Biochemist: The target is an HTH-like domain-containing protein from Bacteroidota: MYNNAPPKKLVVMIHLFGIQYSEEVRKAGLKEVVAAAGLSHHLQAELNKGVNLGEYVIVRDPWKSRS

The starting antibody Fv is: VH: QVQLPESGPRLVKPSETLSLTCSVSGESSPDDPYIDTWIRQHPGKGLEWIGNIFPNGDTNYSPSLKTRLTISIDTSKNQFYLRLNSATAADTAVYYCARATPLEDDDDDSQYHIVVWGQGTTVTVSS VL: DIVMTQSPLSLPVTPGEPASISCRSSQSLQDAFGNNQLDWYLQKPGQSPQLLIYLASNRVSGVPDRFSGSGSGTYFTLKISRVEAEDVGVYYCMQFLKAPDTFGQGTKVEIK

Structure prediction before any mutation:
């Protein structure tokens, strides 16, 4: 028996989105981005966590060399 | 268990500021996620959401109250506050503080739900 | 603002009989992942509200299984299969997809 994707995976995806697009989110504003993404405004703090992590964390491998 | 007693003056004169404090006490971890919320209920009427505040100080306000409303938080005291300027008789209500958290007994749900409510305090705005 | 409309507003029930409460929203309450941002609360006489059903259909731990929620999008239903005396009070649906959070007007369930 399967379940819908767990909400904790949803929050991780919100964090990754904030990391990847942190500058765009800062320009547009947290409330506006959460609303445009079709997410509850209760998740505004989770997006902010991702945005803040984007200053320190890269989603991609930092050793991506051509091969 | 988490408790949210409300405190502040129960009688407010028209044009003055309605000010309430919610003190958060009981078993909680400082790392537990939460959103603190004010909700009111006019006499004989339903529930009205006033606004909320996140631990970082970000707020959302009801548009009908936004120009008069300030919600603030002091995480070091475990308190959050309601200020409603220019009070009128229409602000007479029972005021609840409440806390939205994920449900700890549902591993699949990370969404915030208003789980804990204060007992409510009646504020009357009258001459 | 998303307007929440409950029906009926008053629901007298004979003990042991079923009760059904509907809640309609002016906009879809589904988030980007298809989850309905709709909770149900019960306010018993003289008490603060308490969460009963979350995300349209999930019972909070400790809520009797005679309570069930269903619906999606803009139309939601709370059912009590056999009303007991302890079930009296005012039931509210609440949406939390878009600020401000908004409640329905409430449905007063009472024993007749």

Where do they meet?

Structural biologist: Mainly at the target's Gly38–Ser40 loop and the helix from His41 to Glu46, with Leu10 and Val11 alongside. H: and L: mark the antibody's heavy and light chains, each numbered sequentially. All structures and binding changes here are computed predictions, not measurements.

Biochemist: What does H:Ile114Val/L:Ala32Ser/L:Phe96Pro do?

Structural biologist: Predicted binding is stronger, so this becomes the parent. In CDR-L1, serine adds hydrogen bonds to the backbone of target Ala37 and Gly38, plausibly because an exposed loop offers polar partners. In CDR-L3, proline trades packing against target His42 for a backbone hydrogen bond to it. H:Val114 makes no lasting contact, and no substitution can be credited alone.

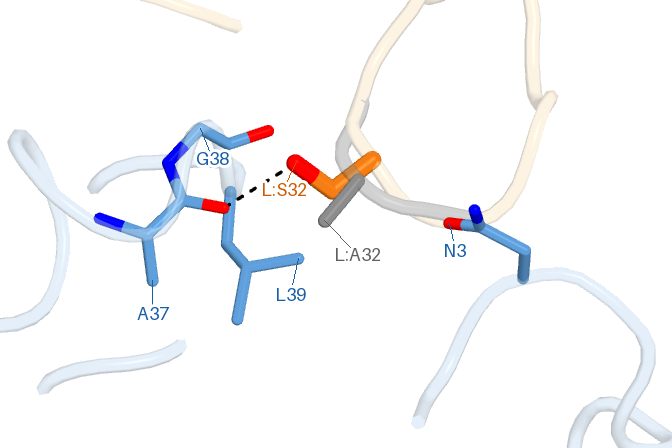
L:Ala32Ser near target Ala37 and Gly38, with the old side chain gray, the new one orange and target residues blue. Throughout, dashed lines are the polar contacts of just the one model drawn; only those that persist from model to model count as bonds in the text.

Biochemist: And H:Ile35Thr/L:Pro96His?

Structural biologist: A large predicted loss. Histidine lies against target His42 but gives up proline's backbone bond to it. Threonine, in CDR-H1, still touches His42, though with a more polar surface. Either could be costly.

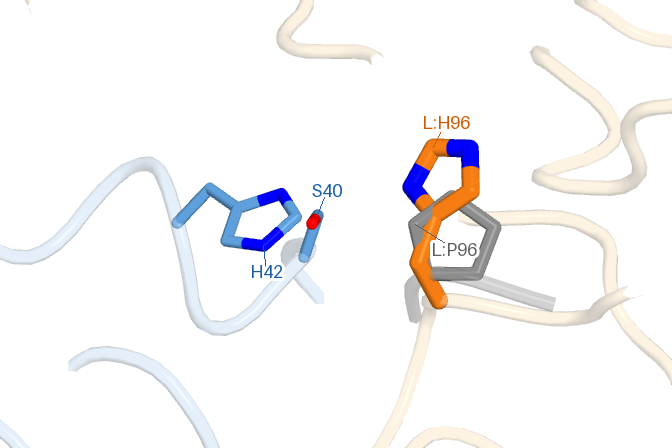
L:Pro96His beside target Ser40 and His42.

Biochemist: What about H:Pro33Ser/L:Gln37Met?

Structural biologist: The pair is computed to be favorable and is carried forward. Proline in CDR-H1 only grazed target Glu46 and Lys49, whereas serine's hydroxyl hydrogen-bonds to Lys49, as does the backbone of nearby H:Asp31. Methionine, like glutamine, just brushes target Ser40, so the heavy-chain change is the likelier contributor.

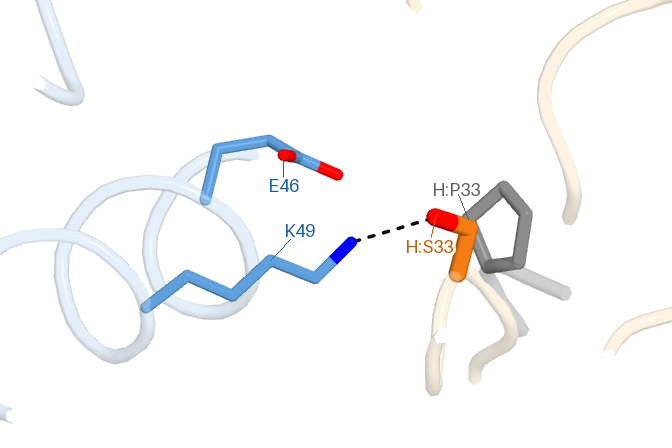
H:Pro33Ser with target Glu46 and Lys49.

Biochemist: How does H:Asp107Glu/H:Asp109Arg/L:Lys98Arg fare?

Structural biologist: Predicted binding is weaker. L:Arg98 reaches the backbone of target Leu39, but both CDR-H3 positions lose their faint contacts around target Pro7 and Lys8, and H:Asn60 loses a hydrogen bond to target His41. Arginine may be unwelcome near Lys8's positive charge.

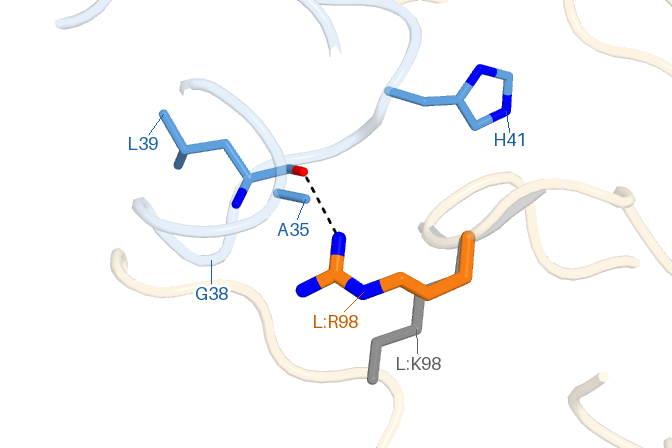
L:Lys98Arg near target Leu39 and His41.

Biochemist: Then L:Ser32Gly/L:Phe33Trp?

Structural biologist: Predicted binding is essentially unchanged, and the parent stays. Glycine keeps the backbone pairing with target Gly38 but forfeits the hydroxyl's bonds. The larger tryptophan covers target Met13 as well as Leu10, which may compensate.

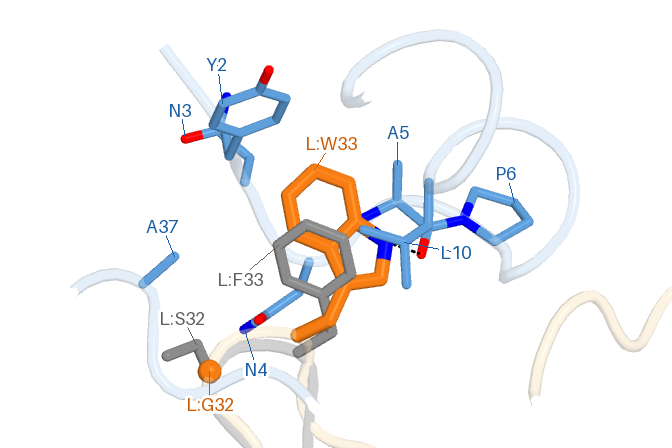
L:Phe33Trp and L:Ser32Gly near target Leu10 and Ala37.

Biochemist: What happens with H:Ile35Val/H:Ser110Gly/L:Asn35Tyr?

Structural biologist: A predicted gain, making this the parent. Valine preserves the packing on target His42, and L:Tyr35 lightly touches target Leu10. Glycine surrenders serine's contacts with target Pro7 and Val11, yet its neighbors gain: H:Gln111 meets Leu10, and H:Tyr112 meets target Ala45. Perhaps a more flexible CDR-H3 settles better. H:Asn52 also acquires a hydrogen bond to target His41.

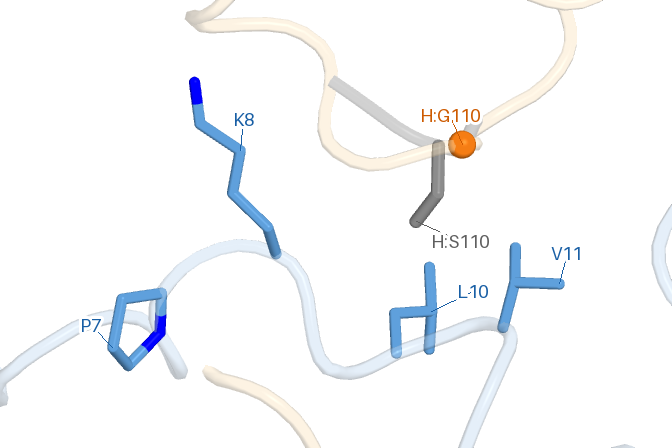
H:Ser110Gly near target Pro7, Leu10 and Val11.

Biochemist: And H:Asn52His/H:Gln111Met/L:Tyr35Trp?

Structural biologist: These are computed to be strongly unfavorable. Methionine adds packing on target Leu43, and tryptophan reaches target Pro6. However, histidine in CDR-H2 abandons the bond to target His41 and rests on His42, while H:Val35 loses its contact there. That suggests crowding.

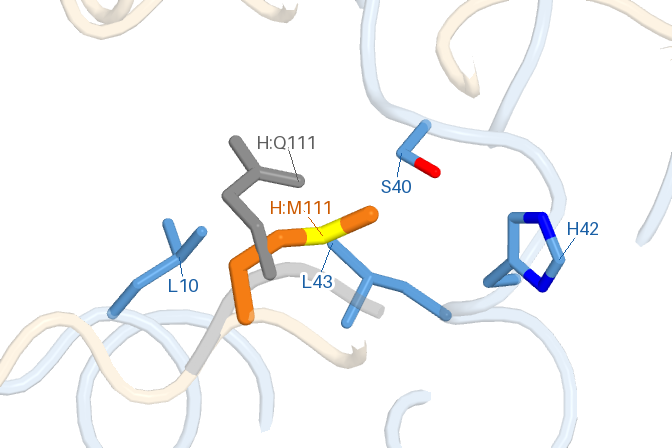
H:Gln111Met with target Leu10 and Leu43.

Biochemist: What of L:Ser32His/L:Leu97Asn/L:Asp101Ser?

Structural biologist: Predicted binding is much weaker. Histidine loses serine's bonds to target Ala37 and Gly38. Asparagine exchanges nonpolar packing on target Leu39 for a bond to the Ser40 backbone. L:Ser101 still hydrogen-bonds to target His41, but without aspartate's charge. Any of these might hurt.

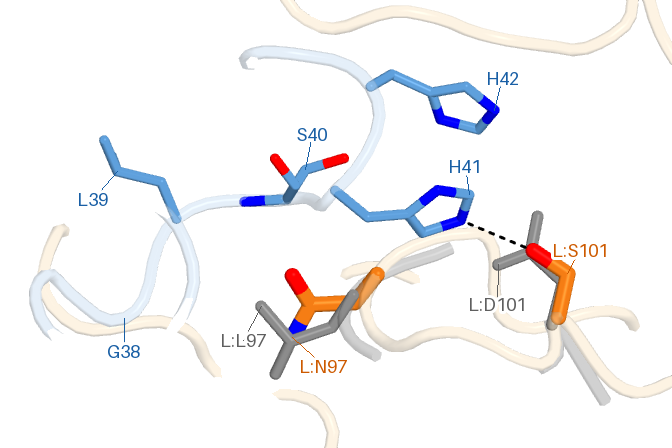
L:Leu97Asn and L:Asp101Ser beside target Leu39, Ser40 and His41.

Biochemist: How about H:Tyr112Ser/L:Phe33Tyr/L:Leu97Asp?

Structural biologist: The predicted loss is large. H:Tyr112 spans target His42, Leu43 and Ala45 and hydrogen-bonds to Glu46, while little serine reaches only His42. Aspartate loses leucine's packing on target Leu39 and its backbone pairing with His41. L:Tyr33 keeps most of phenylalanine's contacts, so it seems the mildest change.

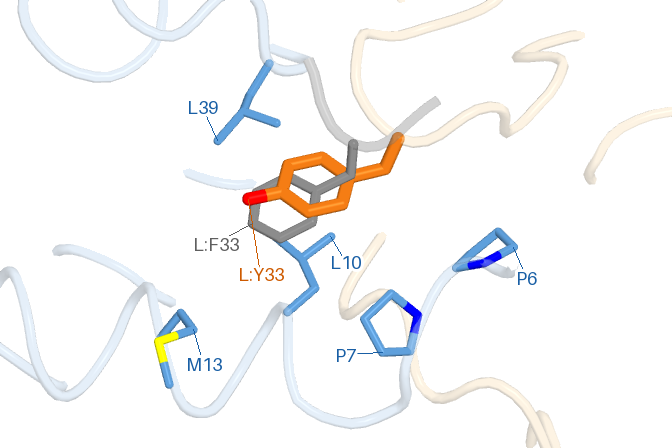
L:Phe33Tyr near target Leu10, Met13 and Leu39.

Biochemist: And H:Gly110Val/H:Tyr112Thr/L:Lys98Gln?

Structural biologist: Predicted binding is far weaker. Threonine also holds only target His42, losing the ring's reach along the helix, which is the likeliest cause. Valine merely skims target Val11, and glutamine, like lysine, hardly meets His41.

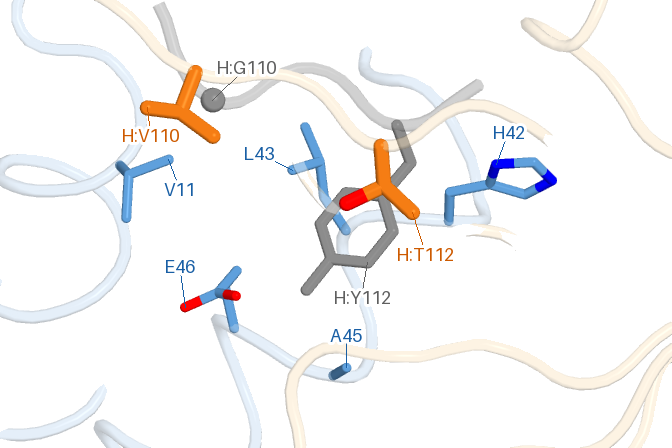
H:Tyr112Thr and H:Gly110Val with target Val11, His42 and Glu46.

Biochemist: What does H:Val35Ile/L:Asp101Lys give?

Structural biologist: A large predicted loss, with no reliable placement on the target. Earlier parents carried H:Ile35, so suspicion falls on lysine, which replaces the short, acidic partner of target His41 with a long, positive chain.

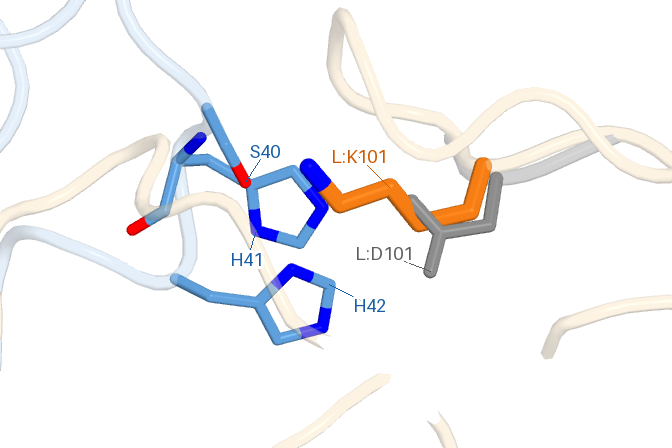
L:Asp101Lys laid onto the parent's pose, beside target Ser40, His41 and His42.

Biochemist: Then H:Tyr112Thr/L:Pro96Tyr?

Structural biologist: This is computed to be highly unfavorable. The antibody shifts position, and threonine keeps none of tyrosine's contacts. L:Tyr96 packs against target His42 but lacks proline's backbone bond to it. A new salt bridge from H:Asp31 to target Lys49 apparently cannot compensate.

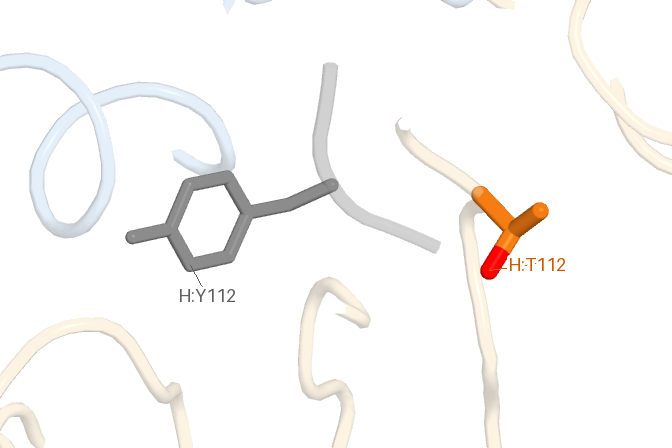
H:Tyr112Thr with the parent laid onto the new pose, and no target residue near enough to draw.

Biochemist: How does H:Asp31Glu/H:Asn60Gln compare?

Structural biologist: There is little predicted change, so the parent is retained. In CDR-H2, the longer glutamine moves from target Lys31 and Gln44 to bond with His41, while H:Asn52 lets go of that histidine. H:Glu31 bonds to target Lys49 through its backbone. It looks like an even trade.

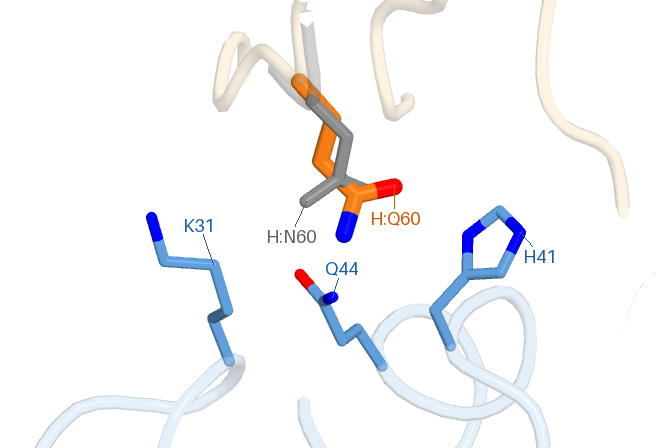
H:Asn60Gln among target Lys31, His41 and Gln44.

Biochemist: And H:Asp32Gly/L:Phe33Tyr/L:Ala99Ile?

Structural biologist: The set is computed to be about neutral and is not kept. Tyrosine leaves target Met13 and Leu39 to hydrogen-bond with the backbone of Pro7, Lys9 and Leu10. Isoleucine packs on target His41 as alanine did, and glycine remains peripheral. CDR-L3 loses backbone bonds to His41 and His42, possibly offsetting the new ones.

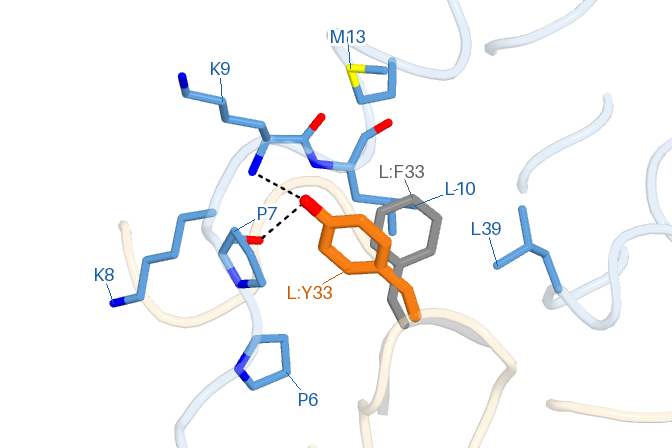
L:Phe33Tyr near target Pro7, Lys9 and Leu10.

Biochemist: What about H:Asn60Gln/L:Phe33Glu/L:Met37Asp?

Structural biologist: Predicted binding is much weaker, and the complex has no dependable arrangement. H:Gln60 was tolerated before, which implicates the acids. Glutamate probably suits the nonpolar patch of target Leu10, Met13 and Leu39 poorly, and aspartate would add charge near Ser40.

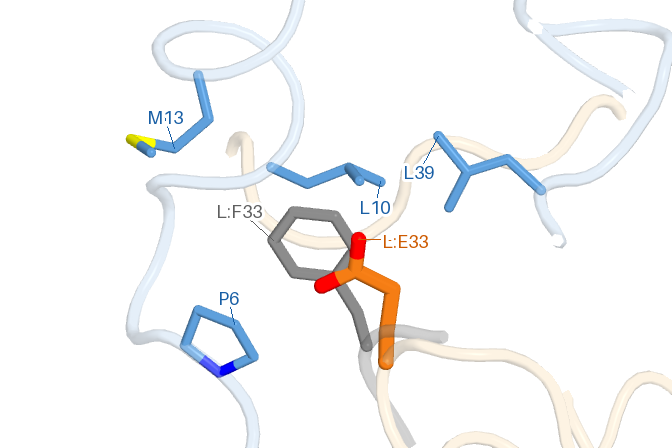
L:Phe33Glu laid onto the parent's pose, near target Leu10, Met13 and Leu39.

Biochemist: Which design comes out best?

Structural biologist: The one combining H:Pro33Ser/H:Ile35Val/H:Ser110Gly/H:Ile114Val with L:Ala32Ser/L:Asn35Tyr/L:Gln37Met/L:Phe96Pro. Its interface is confidently modelled, and predicted binding is far stronger than at the start.

Its sequence is: VH: QVQLPESGPRLVKPSETLSLTCSVSGESSPDDSYVDTWIRQHPGKGLEWIGNIFPNGDTNYSPSLKTRLTISIDTSKNQFYLRLNSATAADTAVYYCARATPLEDDDDDGQYHVVVWGQGTTVTVSS VL: DIVMTQSPLSLPVTPGEPASISCRSSQSLQDSFGYNMLDWYLQKPGQSPQLLIYLASNRVSGVPDRFSGSGSGTYFTLKISRVEAEDVGVYYCMQPLKAPDTFGQGTKVEIK

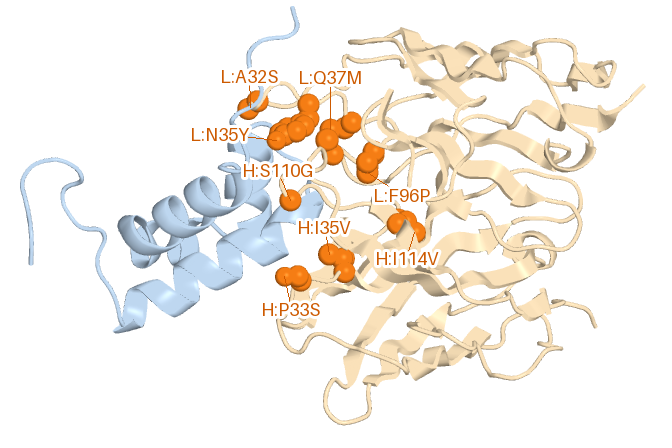
The final complex, with the target pale blue, the antibody pale orange and side chains that differ from the start as orange spheres.

Biochemist: So what does this target want from a binder?

Structural biologist: The predictions favor a close fit around target His41 and His42, though combined substitutions leave individual roles inferred. His41 takes hydrogen bonds from short polar side chains, H:Asn52 and L:Asp101. His42 pairs with the L:Pro96 backbone and packs against compact H:Val35 and aromatic H:Phe54 and H:Tyr112, the tyrosine extending to Glu46.

Target Leu10, Met13 and Leu39 suit an aromatic ring at L:33, with nonpolar L:Leu97 also on Leu39. At the edges, the predictions favor small hydroxyls: L:Ser32 for the target's loop backbone, and H:Ser33 for its Glu46 and Lys49. Avoid shrinking H:Tyr112, putting rings at L:96 or H:52, making L:101 positive, or placing acids against the nonpolar patch.